# Remodelling a nanobody interface on the YfhH family protein of *Salibacterium aidingense*

A tryptophan on a helix dominated the chosen site on the YfhH family protein from *Salibacterium aidingense*. The starting binder, a nanobody, laid residues from two of its three CDR loops and from its framework against that one side chain. Other helical residues surrounded it, many of them charged, and a short loop closed one edge. All structures and effects described here were computed from modelled interfaces; none was measured.

Target sequence: MKKKYSQMTEQELWEELADVNEKSKKAEQLGNPSEFAVYEQKRIMAEAYLLNPDDFMSGQRYSLKQEAGTFFVKYYNGVFAWGYREQSDKLEALPISLLGSITPSSI

Starting binder sequence: QVQLQESGGGLVQPGGSLRLSCAASGTGFLSEYMGWYRQAPGKERELVASIIGDRNTYYAESVEGRFTISRDNVKNTLYLQMNSLKPEDTAMYYCRDFLSGSWGQGTQVTVSS

The two are predicted to dock like this:
Amino acid sequence: MKKKYSQMTEQELWEELADVNEKSKKAEQLGNPSEFAVYEQKRIMAEAYLLNPDDFMSGQRYSLKQEAGTFFVKYYNGVFAWGYREQSDKLEALPISLLGSITPSSI
Amino acid sequence: QVQLQESGGGLVQPGGSLRLSCAASGTGFLSEYMGWYRQAPGKERELVASIIGDRNTYYAESVEGRFTISRDNVKNTLYLQMNSLKPEDTAMYYCRDFLSGSWGQGTQVTVSS
């Protein structure tokens, strides 16, 4: 079984990112949506473990990198931001790698 | 497709400084995930420094505190500032875009008296 991302060194994570990104592009090119989804999730997680959680703030609203809308972060647990999408009362977890910029509030 | 071109290498005395540049050209842009590798003669290529966006950085232990990676997204350019250079820093230095998979052709850094 492969080493868990939480157990990888930063050098190992950078090489894993390169590997899974190449495999994701190959699966997309070959029209294999199940395999594409697997490698895309791995890419998102590898990116999350390469990011510094201290660069993110609770109580802030973030844009989302892969979709329209924003995400309000209540708290972080490991590489996951827990919070709410726009117009939703469901608490969800997103990898921090899916958070974009802080969305300025109207003043 | 991004094409990468390194520059700024050369001969420098121990304790000296160099700044390497990696410019993207053509129709491509540097990805968010960029890095510098080096390869000394007879050694394996090693990751020296990497950056996510314009702030999140990683450094190999052998260069931490001496090298600084940075980028300028307006100029579409990645940099490696190398200070307090040592003979063991002598290597061919390569830029890598981790998402496109592109490599530059390399720039030689030689640290010698």
């Amino acid at each position: 079984m492969k080493k868990k991302y939480s157990q990888m060194t930063e050098q190992e994570l950078w090489e894993e990112l390169a590997d899974v990104n190449e495999k994701s592009k190959k699966a997309e090119q070959l029209g294999n949506p199940s395999e594409f989804a697997v490698y895309e999730q791995k890419r998102i997680m590898a990116e999350a473990y390469l990011l510094n959680p201290d660069d993110f703030m609770s109580g802030q609203r973030y844009s989302l990198k892969q979709e329209a809308g924003t995400f309000f972060v209540k708290y972080y647990n490991g590489v996951f931001a827990w919070g709410y999408r726009e117009q939703s009362d469901k608490l969800e977890a997103l990898p921090i790698s899916l958070l974009g910029s802080i969305t300025p509030s109207s003043i | 497709q991004v094409q990468l071109q390194e520059s700024g290498g050369g001969l420098v005395q121990p304790g000296g400084s160099l700044r390497l540049s990696c410019a993207a050209s053509g129709t491509g842009f540097l990805s968010e995930y960029m890095g510098w590798y080096r390869q000394a003669p007879g050694k394996e290529r090693e990751l020296v420094a990497s950056i996510i966006g314009d702030r999140n950085t990683y450094y190999a232990e052998s260069v931490e505190g001496r090298f600084t990676i940075s980028r300028d997204n307006v100029k579409n350019t990645l940099y490696l500032q190398m200070n307090s250079l040592k003979p063991e820093d002598t290597a061919m230095y390569y830029c890598r875009d981790f998402l496109s998979g592109s490599w530059g052709q390399g720039t030689q850094v030689t640290v010698s008296s």

Numbering is sequential along each chain. The tryptophan is target W14. In the starting model, binder Y33 (CDR1), L47 (framework), S50 and I52 (CDR2) and F98 (CDR3) all packed on it. Around this center, binder Y58 packed on target E10, binder R96 formed a salt bridge with target E15, and the backbone of binder L99 hydrogen-bonded to target N21 and K25. Each step below was compared with the parent, the best design at that point.

## Step 1: S50R/R96T

Two binder positions changed. S50, in CDR2, hydrogen-bonded to and packed on target W14; R96, in CDR3, held the salt bridge with target E15.

With S50R/R96T, the binder likely ranked below the parent, which was retained. The new side chains could not be placed reliably. Losing the positive charge opposite E15 may have contributed, but the two effects cannot be separated.

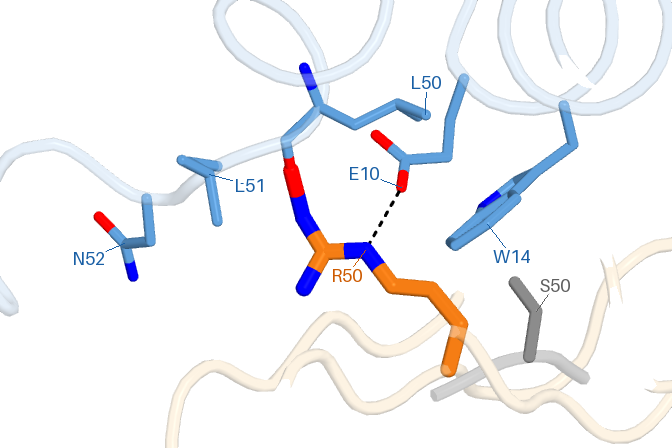
Close-up of S50R, with the old side chain in gray, the new one in orange and target residues including W14 and E10 in blue. Dashes in these pictures mark polar contacts in a single prediction; a bond that most other predictions lack is treated as absent in the text.

## Step 2: Y58H/L99I

Binder Y58, in CDR2, packed on target E10. Binder L99, in CDR3, reached target N21 and K25 through its backbone, so L99I altered a side chain that was not itself making those hydrogen bonds.

In the Y58H/L99I variant, the interaction with the target was predicted to be weakened, and the parent stayed. Neither new residue had a dependable modelled position. The contacts did not show which mutation was responsible.

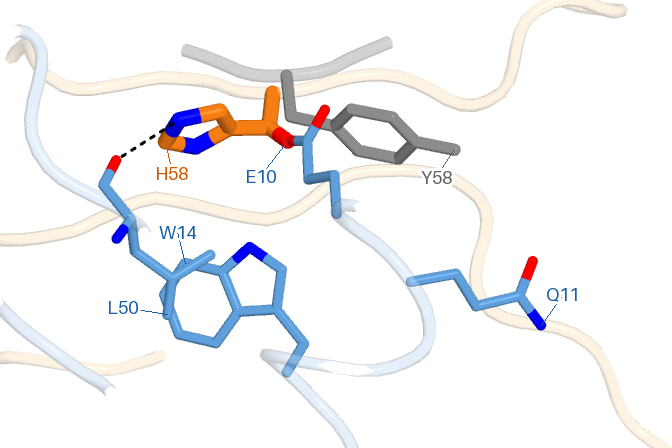
Close-up of Y58H near target E10, Q11, W14 and L50.

## Step 3: G101F

Binder G101, in CDR3, had no steady contact with the target. The mutation replaced a residue without a side chain by a large aromatic one.

Note on G101F: predicted binding went down, and the parent was unchanged. The model gave no trustworthy placement for F101, so the contacts left the result unexplained.

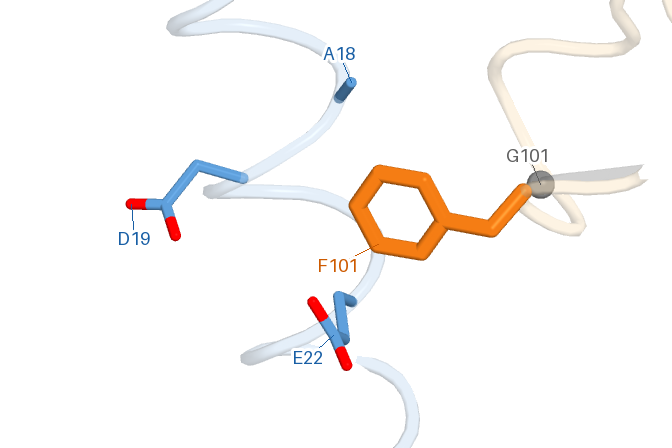
Close-up of G101F near target A18, D19 and E22.

## Step 4: L99F

This mutation returned to binder L99, whose backbone hydrogen-bonded to target N21 and K25. Phenylalanine kept the side chain hydrophobic but made it larger and aromatic.

L99F was worth a look, because it was predicted to impair binding to the target. The parent was kept. No settled arrangement emerged for F99, and the contacts offered no clear reason for the loss.

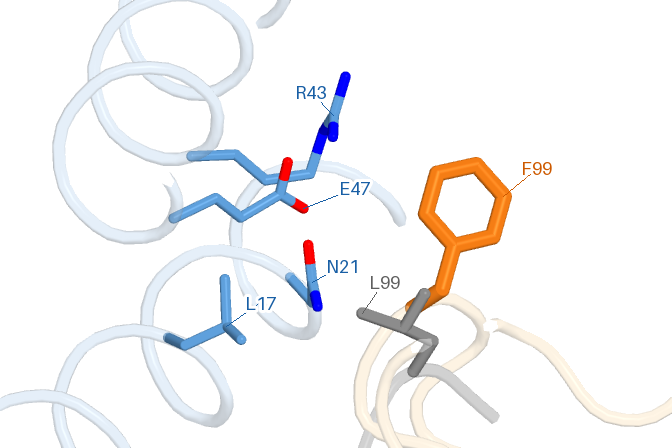
Close-up of L99F near target L17, N21, R43 and E47.

## Step 5: S50D

Binder S50 was changed alone, from a small neutral residue to an acidic one. The serine hydrogen-bonded to and packed on target W14.

With S50D, the binder likely ranked below the parent, which remained in place. The aspartate's contacts could not be resolved with confidence. A likely reason is that a full charge suited the tryptophan surface less well than a small neutral side chain.

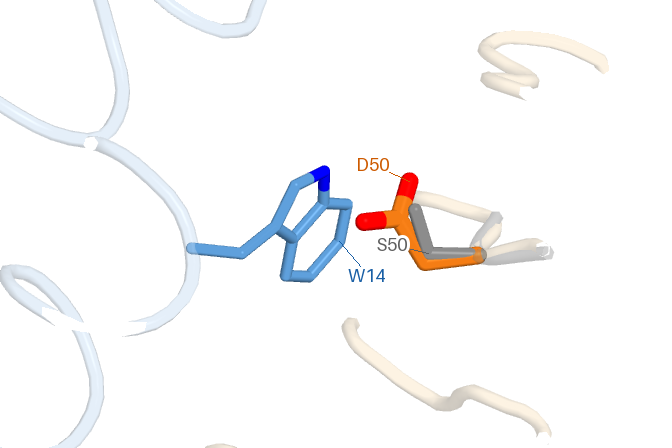
Close-up of S50D beside target W14, with the variant laid onto the earlier design's pose.

## Step 6: F98S

Binder F98, in CDR3, packed on target W14 and A18. Serine removed the aromatic ring and left a small polar side chain.

In the F98S variant, the interaction with the target was predicted to be weakened, so F98 stayed. S98 had no well-defined modelled contacts. The loss of hydrophobic surface against W14 and A18 probably accounted for the drop.

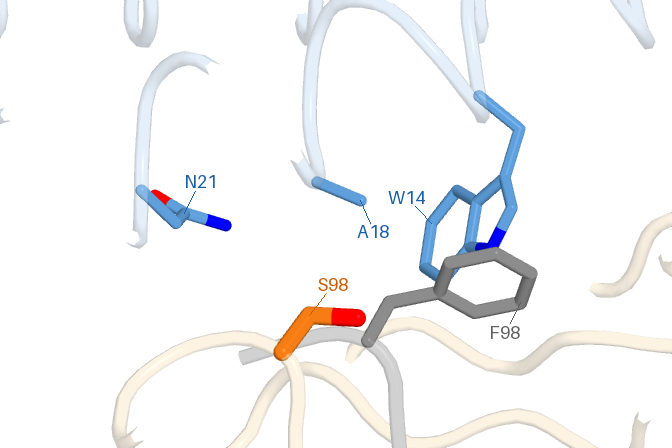
Close-up of F98S near target W14, A18 and N21.

## Step 7: F29S/L99R

Binder F29, in CDR1, made no steady target contact. Binder L99 still supplied the backbone hydrogen bonds to target N21 and K25. The mutations made the first residue small and polar and gave the second a positive charge.

Note on F29S/L99R: predicted binding went up, and this variant became the parent. S29 still made no steady contact. R99 lay near target R43, a like-charge pairing that should be unfavorable, but binder Y33 gained hydrogen bonds to target R43 and E47 and packed on R43. Those gains may have outweighed the repulsion, though the credit cannot be assigned to either mutation.

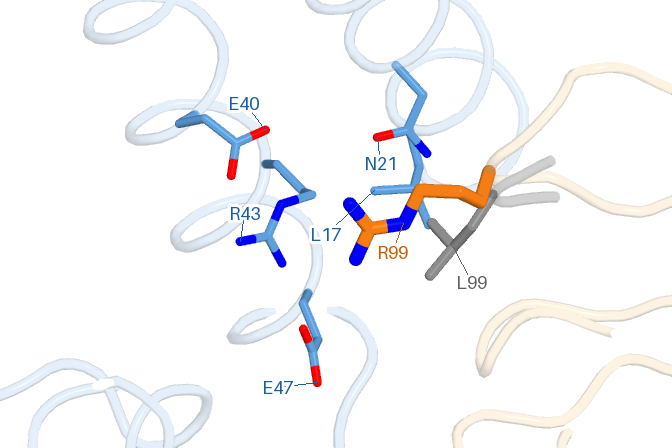
Close-up of L99R near target L17, N21, E40, R43 and E47.

## Step 8: G101F

The same glycine replacement was made on the new parent, which carried S29 and R99. Binder G101 still had no steady target contact.

G101F was worth a look, because it was predicted to impair binding to the target, this time by a large margin. The parent was retained. F101 again lacked a reliable position, and the contacts did not explain the size of the loss.

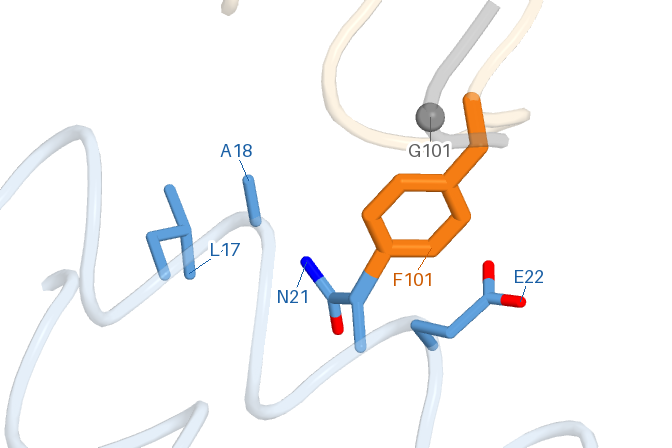
Close-up of G101F near target L17, A18, N21 and E22.

## Step 9: Y33I/R99W

Binder Y33 packed on target W14, L17, R43 and E47 and hydrogen-bonded to R43 and E47. Binder R99 sat close to the like-charged R43. The mutations removed the tyrosine's ring and hydroxyl and exchanged the arginine for a large aromatic residue.

With Y33I/R99W, the binder likely ranked far below the parent, which stayed. Neither replacement was confidently placed. Isoleucine could not supply the tyrosine's side-chain hydrogen bonds, a plausible part of the loss, but the share due to R99W is unknown.

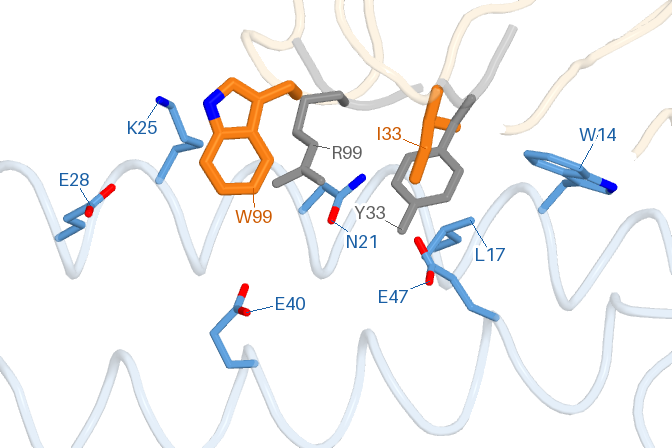
Close-up of Y33I and R99W near target W14, L17, K25 and E47.

## Step 10: F98Y

Binder F98 packed on target W14 and A18, and its backbone now hydrogen-bonded to target N21. Tyrosine kept the ring and added a hydroxyl.

In the F98Y variant, the interaction with the target was predicted to be greatly weakened. F98 was kept. No firm contacts could be assigned to Y98. The added polar group probably fitted poorly in this largely hydrophobic contact.

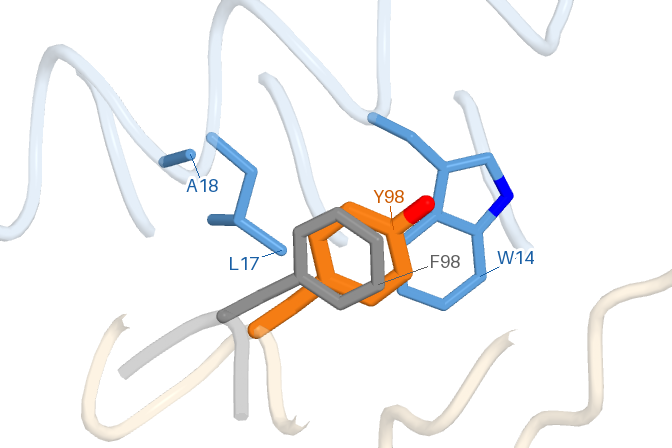
Close-up of F98Y near target W14, L17 and A18.

## Step 11: Y33R/Y58K

Two binder tyrosines became basic residues. Y33 had the same packing and hydrogen bonds as in step 9, while Y58 packed on target E10 and W14.

Note on Y33R/Y58K: predicted binding went down sharply, and the parent was unchanged. Both new side chains lacked a credible modelled position. The pair removed two aromatic rings from around W14, which may explain the loss, but the mutations were not tested separately here.

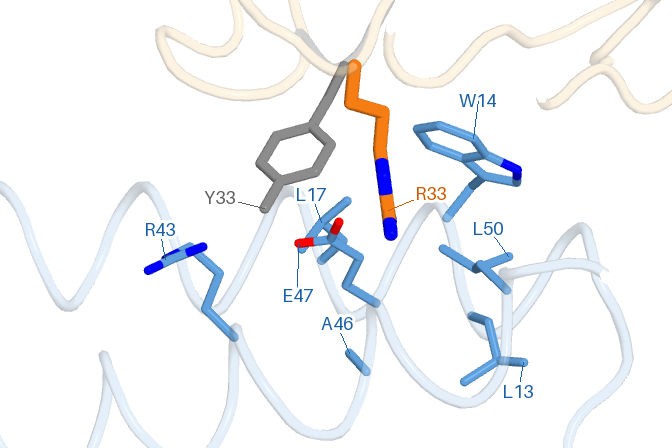
Close-up of Y33R near target W14, L17, R43 and E47, with the variant laid onto the earlier design's pose.

## Step 12: S50G/N56R

Binder S50 hydrogen-bonded to and packed on target W14, and binder N56, also in CDR2, packed on target L51. The mutations removed one side chain and introduced a long, positively charged one.

S50G/N56R was worth a look, because it was not predicted to move binding to the target appreciably. The parent was kept. R56 formed a salt bridge with target E10, hydrogen-bonded to the backbone of target L50 and packed on L50, while binder E32 gained a salt bridge with target K65. G50 had only slight contact with W14, Y33 no longer packed on W14, and both the R96–E15 salt bridge and the F98 backbone hydrogen bond disappeared. Gains and losses probably offset one another.

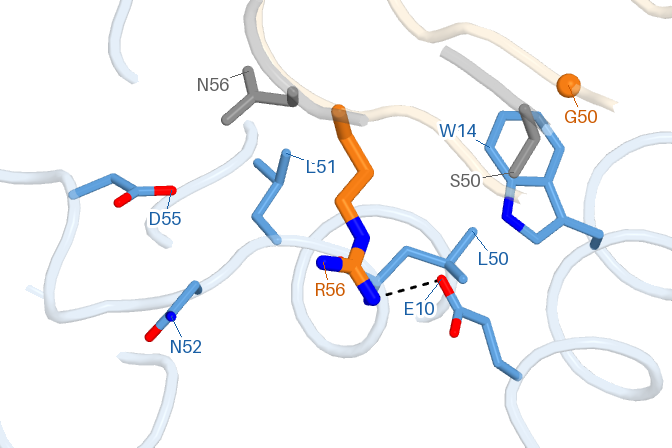
Close-up of S50G and N56R near target E10, W14, L50 and L51.

## Step 13: Y58L

Binder Y58 packed on target E10 and W14. Leucine was hydrophobic but had neither an aromatic ring nor a polar group.

With Y58L, the binder likely ranked far below the parent, and Y58 was retained. L58 could not be positioned with confidence. Position 58 lay between an acidic residue and a tryptophan, so losing both aromatic and polar character is a reasonable explanation.

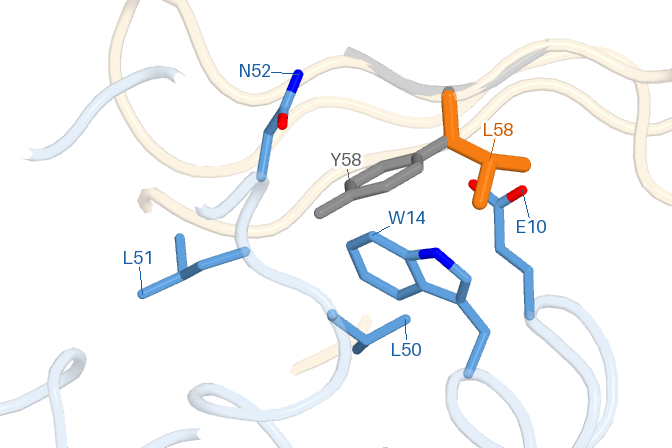
Close-up of Y58L near target E10, W14, L50 and L51, with the variant laid onto the earlier design's pose.

## Step 14: M34L

Binder M34, in CDR1, had no steady contact with the target. The mutation exchanged one hydrophobic side chain for another of similar size.

In the M34L variant, the interaction with the target was predicted to be greatly weakened, and the parent remained. L34 had no dependable contacts either. The interface did not account for this result; an indirect effect within the nanobody is possible.

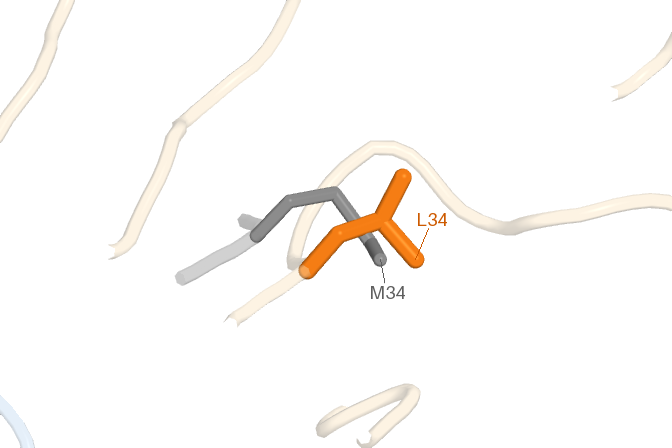
Close-up of M34L, where no target residue is close enough to be drawn.

## Step 15: Y58H/R96L

Binder Y58 packed on target E10 and W14, and binder R96 held the salt bridge with target E15. Histidine kept an aromatic, polar side chain at 58, while leucine removed the charge at 96.

Note on Y58H/R96L: predicted binding went up, and the pair was carried forward. H58 packed on target E10, Q11 and W14 and hydrogen-bonded to Q11. L96 only grazed A18, so the E15 salt bridge was gone. Binder E32 gained a salt bridge with target K65 and F98 packed on L17, whereas Y33 lost its contacts with R43 and its hydrogen bond to E47. The new polar and hydrophobic contacts may have compensated for these losses, but the mutations' separate effects remain unknown.

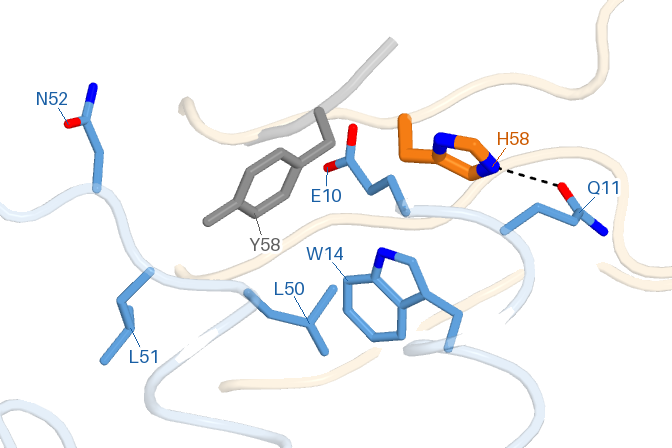
Close-up of Y58H near target E10, Q11, W14 and L50.

## Step 16: I51Y/N56L

Both binder positions lay in CDR2 and made only light contacts: I51 with target W14, and N56 with target E10, L50, L51 and N52. The mutations put a larger aromatic residue at 51 and a hydrophobic one at 56.

I51Y/N56L was worth a look, because it was predicted to impair binding to the target severely. The parent was kept. Neither side chain had a clear modelled placement, and such light original contacts did not explain so large a loss.

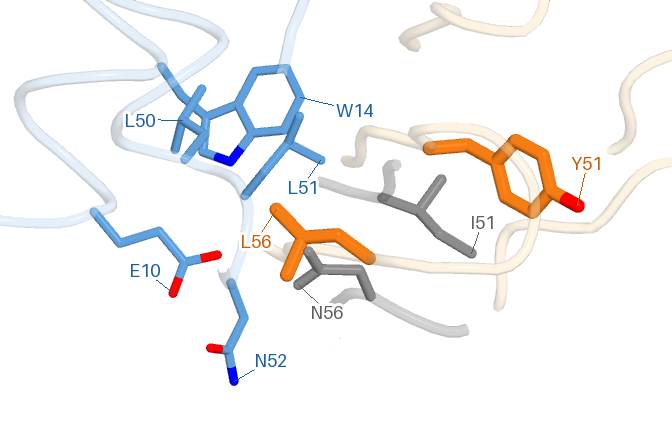
Close-up of I51Y and N56L near target E10, W14, L50 and L51.

## Step 17: Y33G/R99Y

Binder Y33 packed on target W14, L17 and E47. Binder R99 still lay near the like-charged R43, but it also packed on R43 and formed a salt bridge with target E47. The mutations removed one side chain entirely and replaced the other with a neutral aromatic one.

With Y33G/R99Y, the binder likely ranked far below the parent, which was retained. No confident contacts were found for either residue. Losing the ring at 33 and the charge opposite E47 plausibly both mattered, in unknown proportion.

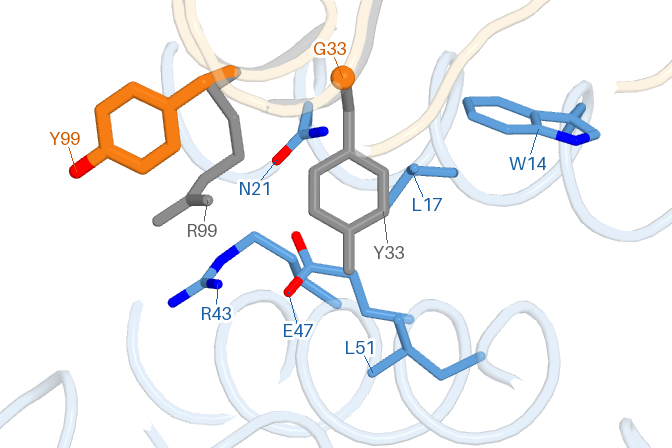
Close-up of Y33G and R99Y near target W14, L17, R43 and E47, with the variant laid onto the earlier design's pose.

## Step 18: G101F

The glycine replacement was now made on a parent that also carried H58 and L96. Binder G101 had no steady target contact before the change.

In the G101F variant, the interaction with the target was predicted to be greatly strengthened, and this design became the parent. F101 packed on target A18, N21 and E22, and its backbone hydrogen-bonded to K25. The ring probably added useful contact surface. Its different result on earlier parents suggests dependence on the surrounding sequence, although the contacts did not reveal how.

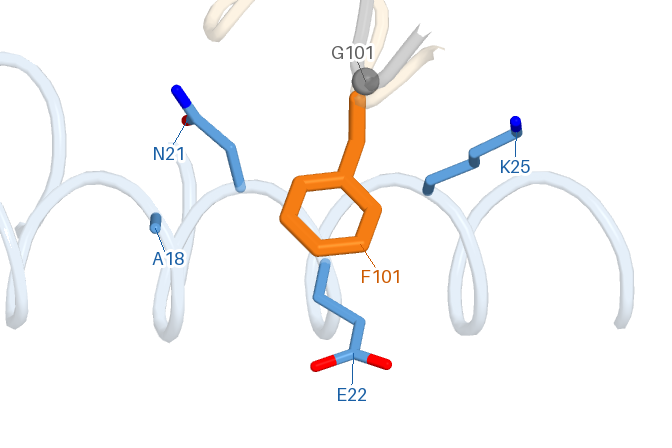
Close-up of G101F near target A18, N21, E22 and K25.

## Step 19: N56T/F101Y

Binder N56 had slight contact with target L50, L51 and N52. Binder F101 packed on A18, N21 and E22, with its backbone bonded to K25. The mutations shortened the first side chain and added a hydroxyl to the second.

Note on N56T/F101Y: predicted binding stayed about where it was, and the parent was kept. Y101 preserved the packing and backbone hydrogen bond and added a hydrogen bond to E22, while T56 made no steady contact. The extra polar contact evidently brought little net gain in this pair.

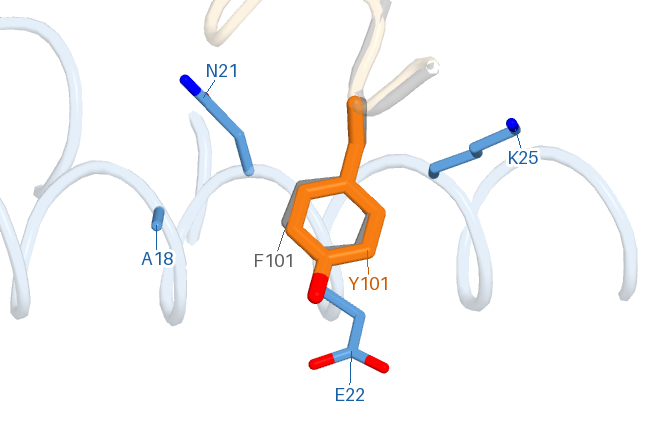
Close-up of F101Y near target A18, N21, E22 and K25.

## The selected design

The best design overall was the one from step 18, carrying F29S, Y58H, R96L, L99R and G101F. It was predicted to bind far better than the starting binder, and its modelled interface was confident.

Final binder sequence: QVQLQESGGGLVQPGGSLRLSCAASGTGSLSEYMGWYRQAPGKERELVASIIGDRNTHYAESVEGRFTISRDNVKNTLYLQMNSLKPEDTAMYYCLDFRSFSWGQGTQVTVSS

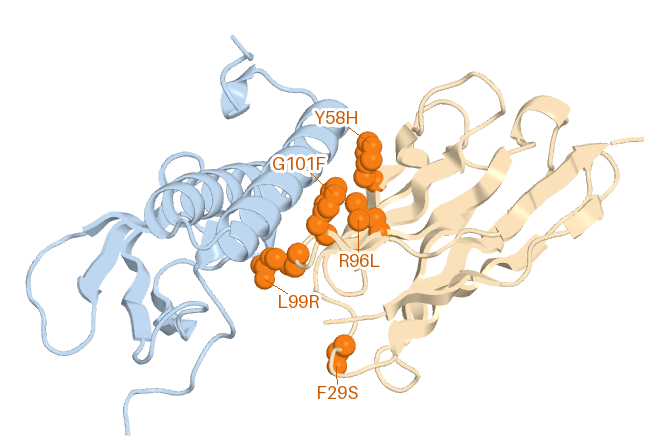
The whole final complex, with the target in pale blue, the binder in pale orange and the side chains that differ from the start as orange spheres.

## What this target wants from a binder

The predictions favor an interface built around target W14. Binder position 98 calls for phenylalanine: both serine and tyrosine, each tested alone, were unfavorable. Tyrosine is favored at 33, where it packs on W14, L17 and E47; isoleucine, arginine and glycine all fared badly, though always alongside another mutation.

At 50, a small neutral residue looks safest. Aspartate alone was unfavorable, arginine failed in a pair, and glycine was tolerated in a pair. At 58, an aromatic side chain with polar character suits target E10, Q11 and W14. Histidine appeared in the selected design but also in an unfavorable pair, so its benefit depends on context or partner; leucine alone was poor.

At 99, arginine can pair with target E47 despite the nearby R43. Phenylalanine alone lowered the prediction, as did pairs containing isoleucine, tryptophan or tyrosine. At 101, a large aromatic ring can cover A18, N21 and E22, but only the later parent accepted it. Position 56 appears more permissive, since arginine and threonine were tolerated in pairs, while leucine appeared in a poor one.

The predictions also advise against disturbing M34, even though it does not touch the target. More broadly, they favor keeping the aromatic contacts around W14, matching charges to E47 and K65, and retesting a failed mutation once its surroundings have changed.